# Mutations in an antibody Fv designed against the KAT2B bromodomain

The target is the bromodomain of human histone acetyltransferase KAT2B.

Target sequence: RDPDQLYSTLKSILQQVKSHQSAWPFMEPVKRTEAPGYYEVIRFPMDLKTMSERLKNRYYVSKKLFMADLQRVFTNCKEYNPPESEYYKCANILEKFFFSKIKEA

Starting Fv, with heavy and light chains each numbered sequentially: VH: EVQLVQSGAEVKKPGASVKVSCKASGYTFTRYRIHWVRQAPGQGLEWIGGIFPLLGTTYYRRKFQGRVTMTADTSTSTVYMELSSLRSEDTAVYYCARLRLPRPGVPTALAYWGQGTLVTVSS VL: DVQVTQSPSSLSASVGDRVTITCRSSQSLLYRMNINSLSWYLHKPGKAPQLLIYDASNRASGVPDRFSGSGSGTDFTLTISSLQPEDFATYYCLQSSWTSSTFGQGTKVEIK

Predicted starting complex, target first:
Amino acid sequence: RDPDQLYSTLKSILQQVKSHQSAWPFMEPVKRTEAPGYYEVIRFPMDLKTMSERLKNRYYVSKKLFMADLQRVFTNCKEYNPPESEYYKCANILEKFFFSKIKEA
Amino acid sequence: EVQLVQSGAEVKKPGASVKVSCKASGYTFTRYRIHWVRQAPGQGLEWIGGIFPLLGTTYYRRKFQGRVTMTADTSTSTVYMELSSLRSEDTAVYYCARLRLPRPGVPTALAYWGQGTLVTVSS
Amino acid sequence: DVQVTQSPSSLSASVGDRVTITCRSSQSLLYRMNINSLSWYLHKPGKAPQLLIYDASNRASGVPDRFSGSGSGTDFTLTISSLQPEDFATYYCLQSSWTSSTFGQGTKVEIK
Repeated sequence: RDPDQLYSTLKSILQQVKSHQSAWPFMEPVKRTEAPGYYEVIRFPMDLKTMSERLKNRYYVSKKLFMADLQRVFTNCKEYNPPESEYYKCANILEKFFFSKIKEA
Repeated sequence: EVQLVQSGAEVKKPGASVKVSCKASGYTFTRYRIHWVRQAPGQGLEWIGGIFPLLGTTYYRRKFQGRVTMTADTSTSTVYMELSSLRSEDTAVYYCARLRLPRPGVPTALAYWGQGTLVTVSS
Repeated sequence: DVQVTQSPSSLSASVGDRVTITCRSSQSLLYRMNINSLSWYLHKPGKAPQLLIYDASNRASGVPDRFSGSGSGTDFTLTISSLQPEDFATYYCLQSSWTSSTFGQGTKVEIK
């Protein structure tokens, strides 16, 4: 695939994900002071800011790498938070939104 | 500064409904649950339920399920609690309250409180 | 549903006294990283409740250091080390979960 076309597609998807109302819990790396025990439970943290930096640095040479990082944002949230929490629910909503956008691309 | 400002006192007859408002300011309204707590004369504090404004998700104490409805209007940063089929024992001061902070993983305390709304149910 | 019981229901005390109030939960309130989702409130007639202690032992902003909380799991204690005139009030503990919350029945602290 054309690397610049891939970059533009992934940039568009990531911008839409970051603009979603349910994206706010995932915008930056989790702060230890705000999430008790987070880094003791979550071995491979990921967030939308880190993904934006990776995109800018052309790290995402494939759709698969991009999907793996974004899926990690959601799976980390679901591991740390119970289904009853708003954070888990935001992850589910944002995940469905992401799959609809990546499917169109 | 976080503020929760509630609607004024209400007098209702048994069998009616009441809708109390709680207007929030000084923070990102959609990111914090709002809880409702009441105190009847001579009684302790009683948790009624809560709402997460972004999603409209509600949680009600079992005792109130079927009689209480909580809604949020994000355009006005206002939460509403409606209690139907009113009885004399529903006479109370009703408070809205907000979480200390939006903490994932572990539930947290209620740090910010509205001024209270007296609802009187009498014939 | 989680049951929460405070003891005593009321007490009489003098200014300068040490006051101890207990709160017992029917279920453990311990969450990850040994954080207990239990809070303490002060309530006076005509005023909104005021948060004193969160996470069982942390004082809320602006709360005097004579107030302290302790305990874990199911048994919790609020201590007022030297009672002041403004401390005559009703005190409540609150258990919090993601889907519900339960207040204790309250402890009224009165002037002897």

All structures and binding outcomes here are computed predictions, and none has been measured experimentally.

## Heavy T57D

With heavy T57D, the design ranks about level with the starting Fv, which remains the reference. Heavy Thr57 in CDR-H2 only grazes target Lys89, whereas aspartate lies against it and forms a salt bridge. The charges are complementary, but heavy Arg103 loses its contacts with target Pro36 and Tyr87, which may offset the gain.

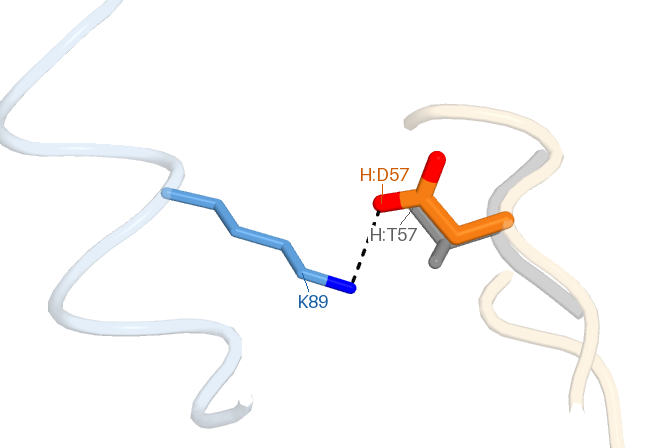
Heavy T57D beside target Lys89, with the old side chain gray, the new one orange and the target blue. Throughout, dashed lines are the polar contacts of just the one model drawn; the text counts only contacts that most of the models share.

## Heavy P102L

Heavy P102L in CDR-H3 ranks lower than the reference and is dropped. Leucine reaches target Trp24, a reasonable hydrophobic pairing, but lacks the backbone hydrogen bond that proline makes to target Tyr87. The new contact may not repay the loss of that bond.

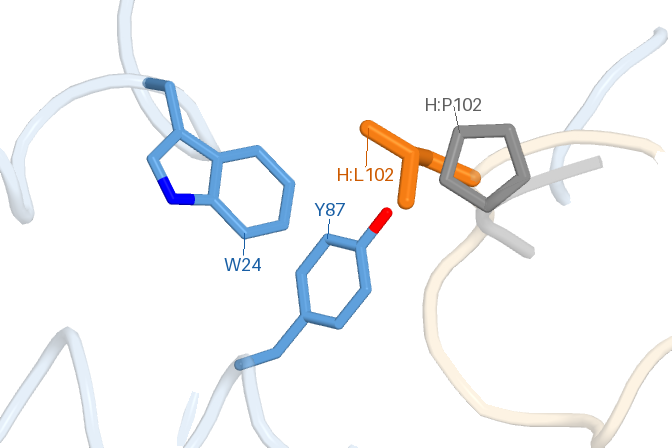
Heavy P102L with target Trp24 and Tyr87.

## Heavy R31D, R100L and P104R

The combination of heavy R31D, R100L and P104R underperforms in silico and is not retained. Heavy Arg104 keeps proline's contacts with target Ala35, Tyr80 and Tyr87 and extends to Pro25 and Val30. In CDR-H1, however, heavy Asp31 loses the contact that arginine makes with target Trp24. Heavy position 100 has no stable target contact either way. The Trp24 loss is a plausible cost, although the mutations cannot be separated here.

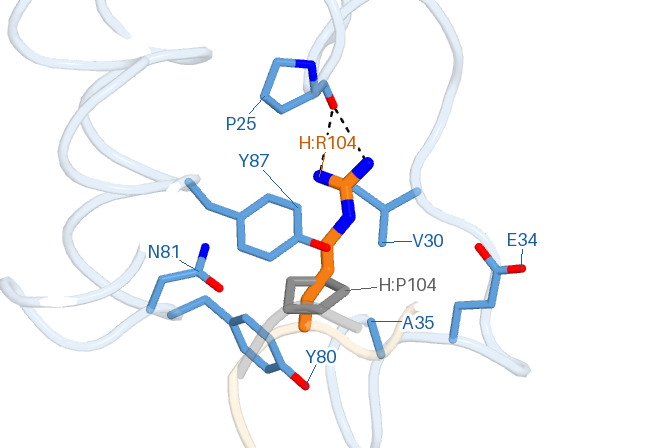
Heavy P104R among target Pro25, Val30, Ala35, Tyr80 and Tyr87.

## Heavy P104R and T108D, light M33G

When heavy P104R is joined by heavy T108D and light M33G, the modelled interface improves, and this design becomes the reference.

Heavy Arg104 retains proline's partners, target Ala35, Tyr80 and Tyr87, adds Pro25 and Val30, and hydrogen-bonds to the Pro25 backbone. Its own backbone bonds to target Glu34 and Tyr80. Arginine seems to suit this pocket because its long aliphatic stem can follow the nonpolar walls while its polar tip reaches a backbone acceptor.

Heavy position 108 has no stable contact before or after, and light Gly33 largely gives up methionine's contact with target Pro36 and Gly37. The arginine is thus the likeliest contributor, though it is not tested alone.

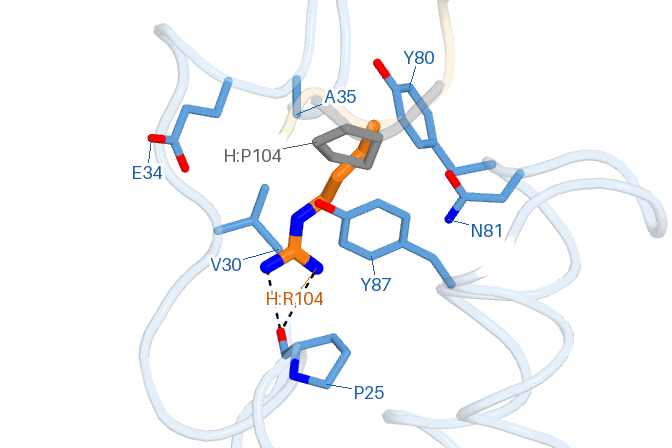
Heavy P104R with target Pro25, Val30, Glu34, Tyr80 and Tyr87.

## Heavy R103V and G105I

Heavy R103V with G105I ranks far lower, and both are discarded. Heavy Val103 faces target Trp24 and Tyr87 instead of Glu34 and Pro36. Heavy Ile105 touches target Ala35, Tyr38, Tyr80 and Asn81 but forfeits glycine's backbone bond to Asn81. The bonds from heavy Pro102 to target Tyr87 and heavy Arg104 to target Pro25 also disappear, suggesting that these branched side chains distort the loop.

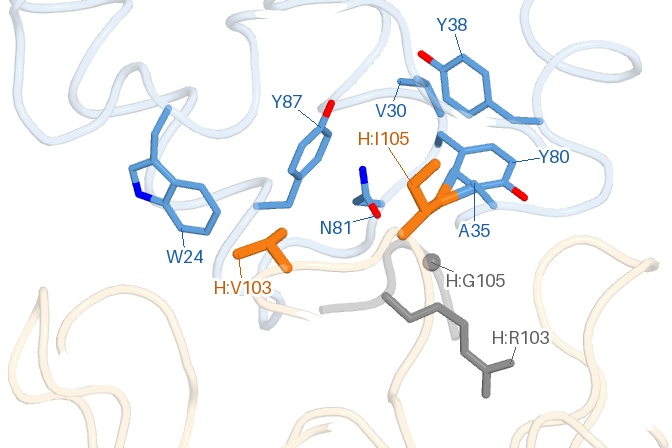
Heavy R103V and G105I near target Trp24, Tyr38, Asn81 and Tyr87.

## Heavy L99I and R100L, light N34G

Heavy L99I and R100L with light N34G leave the ranking essentially unchanged, so the reference stands. None of these positions holds a stable target contact before or after mutation, which is consistent with their tolerance.

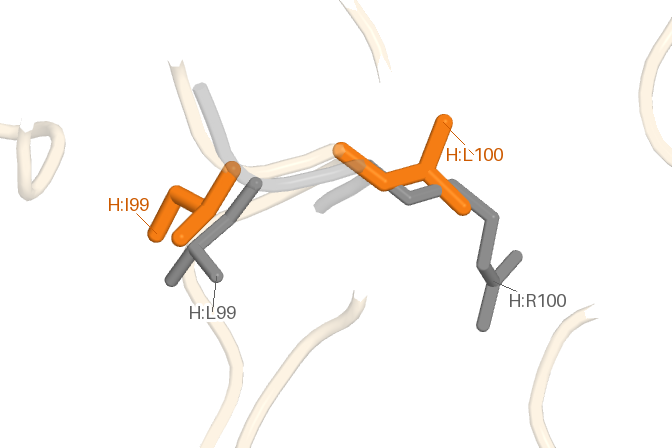
Heavy L99I and R100L, with no target residue near enough to draw.

## Heavy R31M and F52H, light W98N

With heavy R31M, heavy F52H and light W98N, the modelled interface deteriorates sharply, and the design is set aside. Heavy Met31 loses target Trp24, while heavy His52 still meets target Glu86. Light Asn98 contacts target Pro82 and Glu84 in place of tryptophan's Pro82 and Ser85, with much less nonpolar surface to offer. Heavy Leu54 and Leu55 also leave their previous partners, so the cost may be spread over several loops.

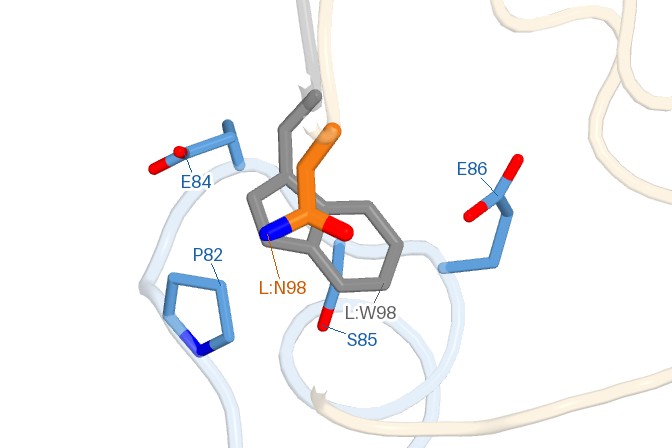
Light W98N with target Pro82, Glu84, Ser85 and Glu86.

## Heavy V106A, light G33N and N34Y

The design carrying heavy V106A with light G33N and N34Y performs on a par with the reference and is not adopted. Heavy Ala106 no longer reaches target Pro36, and light Asn33 makes no lasting contact. Light Tyr34 newly covers target Pro36 and Gly37, so one chain may be compensating for the other.

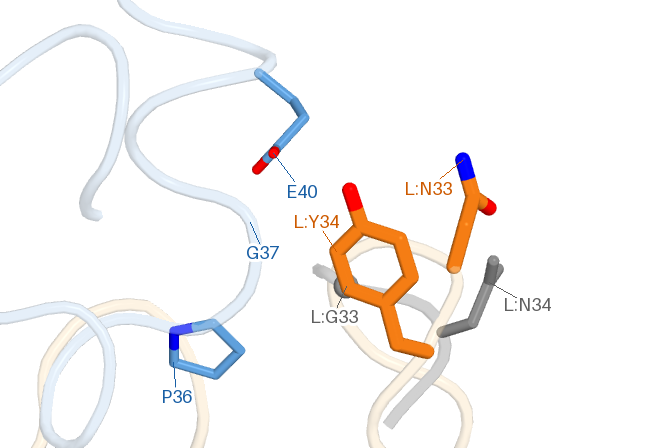
Light G33N and N34Y near target Pro36, Gly37 and Glu40.

## Heavy V106W

Heavy V106W underperforms in silico, so valine stays. Valine rests against target Pro36, whereas tryptophan contacts Pro82. Heavy Arg104 loses its backbone bond to target Tyr80, and heavy Leu54 and Leu55 part from target Gln21 and Ile93. The bulky indole probably fits only by shifting the Fv on the target.

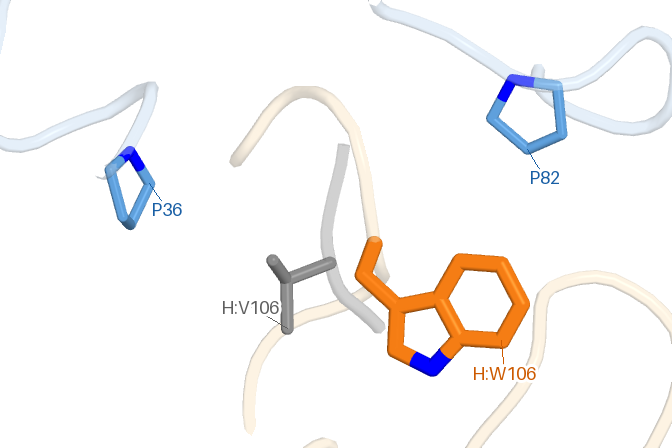
Heavy V106W with target Pro36 and Pro82.

## Heavy P102E and R104V

Pairing heavy P102E with R104V gives a design that ranks far lower and is not kept. Heavy Glu102 preserves the backbone bond to target Tyr87 and adds a side-chain bond, but loses contact with Glu34. Heavy Val104 keeps its backbone bonds yet no longer reaches target Pro25 or Val30. The salt bridge from heavy Arg33 to target Glu86 also breaks. An underfilled pocket is a likely cause, though the glutamate may contribute.

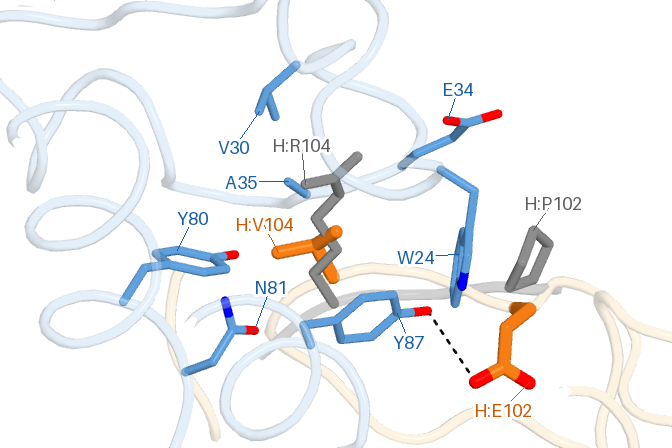
Heavy P102E and R104V among target Trp24, Val30, Glu34, Tyr80 and Tyr87.

## Heavy R104L, light W98R and T99K

Heavy R104L with light W98R and T99K underperforms by a wide margin in silico, leaving the reference in place. Like valine, heavy Leu104 misses target Pro25 and Val30, and its side chain cannot donate a hydrogen bond. Light Arg98 keeps target Pro82 but loses Ser85, and light Lys99 touches target Glu84 as threonine does, without a salt bridge. Hydrophobicity alone appears insufficient in the pocket, although the light mutations confound the comparison.

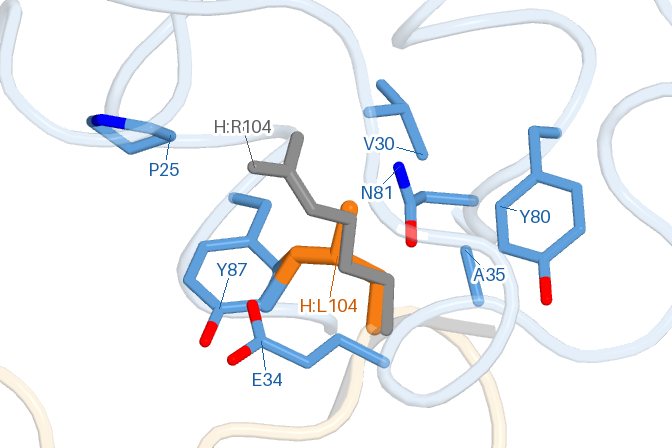
Heavy R104L with target Pro25, Val30, Ala35, Tyr80 and Tyr87.

## Heavy L55E

Under heavy L55E the modelled interface deteriorates, and leucine is retained. Heavy Leu55 sits against Lys89 and Ile93 on a target helix, while glutamate only brushes target Ser22, Trp24 and Cys90 and forms no salt bridge with Lys89. This patch seems to suit a nonpolar side chain despite the nearby positive charge.

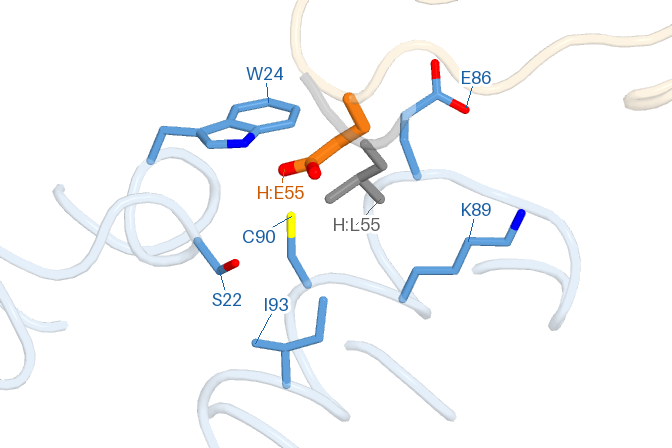
Heavy L55E near target Ser22, Trp24, Lys89, Cys90 and Ile93.

## Heavy Y59I and L101T

Heavy Y59I with L101T ranks slightly higher and becomes the reference. Heavy Ile59 gives up tyrosine's hydrogen bonds to target Lys89 and the Glu84 backbone, and heavy Thr101 loses a marginal contact with target Thr33. Neither new residue engages the target consistently, so the contacts do not explain this small gain.

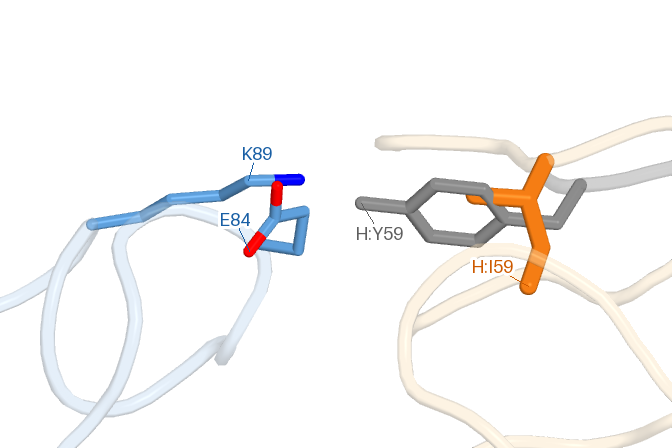
Heavy Y59I with target Glu84 and Lys89.

## Heavy R103L, light R32M and W98L

Combining heavy R103L with light R32M and W98L yields a design that ranks far lower and is dropped. Its placement on the target is too uncertain for new contacts to be assigned. In the reference, heavy Arg103 touches target Glu34, light Arg32 bonds to the backbones of target Glu79 and Tyr80, and light Trp98 covers target Pro82, Glu84 and Ser85. Methionine cannot reproduce those bonds and leucine is smaller than tryptophan, but the individual costs are unknown.

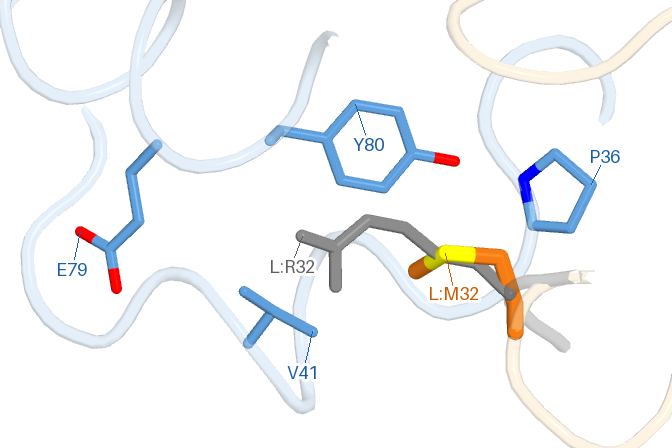
Light R32M with target Pro36, Val41, Glu79 and Tyr80.

## Heavy I59Y

The reversion heavy I59Y makes no appreciable difference to the ranking, and isoleucine stays. Tyrosine restores the hydrogen bonds to target Glu84 and Lys89, while heavy Leu54 and Leu55 lose target Gln21 and Lys89. These bonds appear to bring little net benefit, perhaps because water satisfies the same groups.

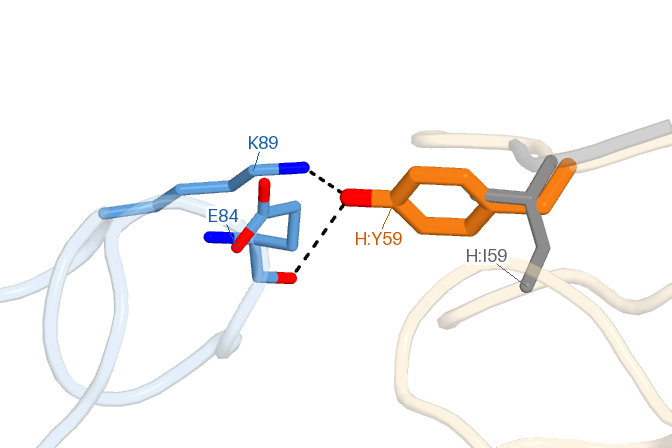
Heavy I59Y beside target Glu84 and Lys89.

## Heavy T57Q

Heavy T57Q roughly matches the reference in silico and is not carried forward. The longer glutamine bonds to the backbone of target Glu84 and lies along Lys89, which threonine scarcely reaches. Heavy Leu55 loses that same lysine, so contact may simply be redistributed.

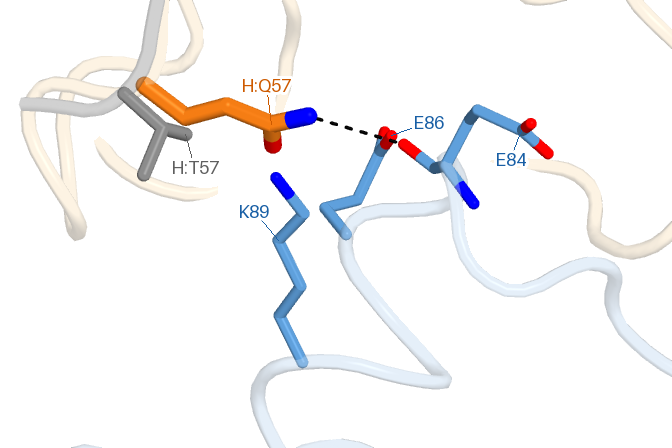
Heavy T57Q with target Glu84, Glu86 and Lys89.

## Heavy T57S

With heavy T57S the ranking holds steady, and the reference is unchanged. Serine, like threonine, only skims target Lys89. Heavy Leu54 and Leu55 lose target Gln21 and Ile93 without evident penalty. Alongside aspartate and glutamine, this result marks heavy position 57 as permissive.

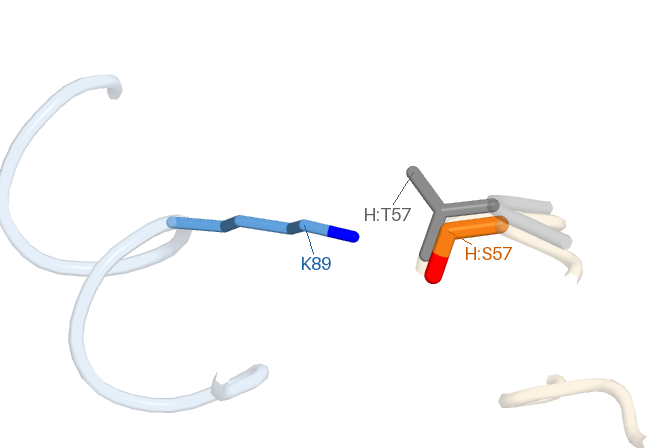
Heavy T57S beside target Lys89.

## Heavy P102L

Applied to the current reference, heavy P102L slightly outperforms it in silico, and the design takes its place. Leucine contacts target Trp24 and now also preserves the backbone bond to Tyr87, which the same mutation loses in the starting Fv. The intervening mutations may hold the loop so that both interactions are possible. Heavy Leu54 gives up its own Trp24 contact, which could limit the gain.

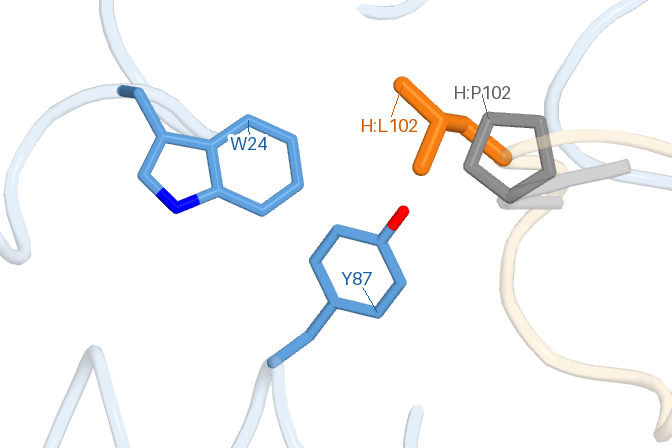
Heavy P102L beside target Trp24 and Tyr87.

## Heavy I59Y, light G33E and S101Y

Heavy I59Y with light G33E and S101Y ranks alongside the reference and is not adopted. Heavy Tyr59 gains hydrogen bonds to target Glu86 and Lys89, and light Glu33 meets target Pro36 and Gly37 more fully than glycine does. Light position 101 still has no stable contact. Losses may balance these gains: heavy Arg103 leaves target Glu34, heavy Val106 leaves Pro36, and light Arg32 loses its bond to Glu79.

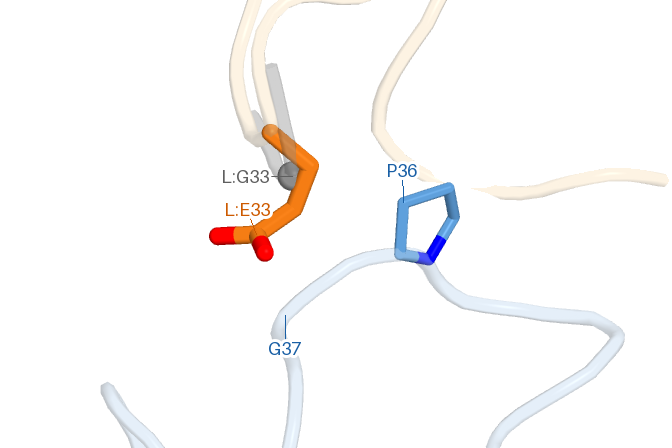
Light G33E with target Pro36 and Gly37.

## Final design and target preferences

The best design carries heavy Y59I, L101T, P102L, P104R and T108D with light M33G. It ranks far higher than the starting Fv, and its interface is predicted with confidence.

Final sequence: VH: EVQLVQSGAEVKKPGASVKVSCKASGYTFTRYRIHWVRQAPGQGLEWIGGIFPLLGTTIYRRKFQGRVTMTADTSTSTVYMELSSLRSEDTAVYYCARLRTLRRGVPDALAYWGQGTLVTVSS VL: DVQVTQSPSSLSASVGDRVTITCRSSQSLLYRGNINSLSWYLHKPGKAPQLLIYDASNRASGVPDRFSGSGSGTDFTLTISSLQPEDFATYYCLQSSWTSSTFGQGTKVEIK

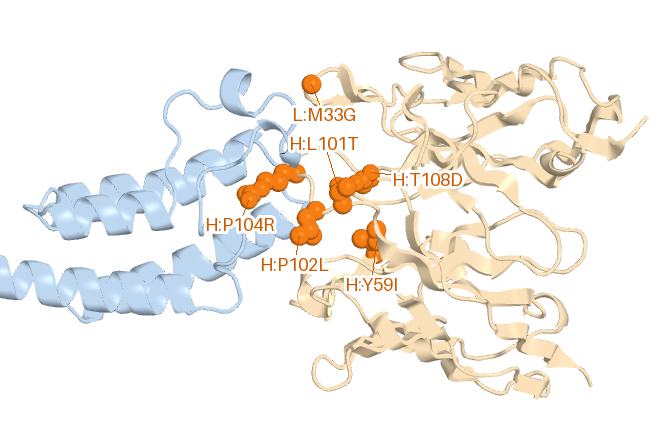
The final complex, with the target pale blue, the Fv pale orange and side chains that differ from the start as orange spheres.

The predictions favor an interface centered on CDR-H3, with a long hydrogen-bond donor, arginine, at heavy position 104 reaching past target Tyr80 and Tyr87 to the Pro25 backbone. Around it, they favor heavy Gly105 bonded to target Asn81 and a compact residue at heavy 106. Leucine at heavy 102 helps slightly against target Trp24 when the backbone bond to Tyr87 survives.

At the periphery, the favored designs keep nonpolar heavy Leu55 near target Ile93, with heavy Arg33 and Phe52 at target Glu86. They also keep heavy Arg31 on target Trp24, heavy Arg103 by target Glu34, light Arg32 bonded to the target Glu79 and Tyr80 backbones, and aromatic light Trp98 over target Pro82. Apart from heavy Leu55, support for these residues comes from contacts or combined mutations.

The predictions disfavor glutamate at heavy 55, tryptophan at heavy 106, and combinations that shorten heavy Arg104, flank it with branched residues or replace light Trp98. Extra polar contacts from heavy positions 57 and 59 bring no evident gain in predicted binding.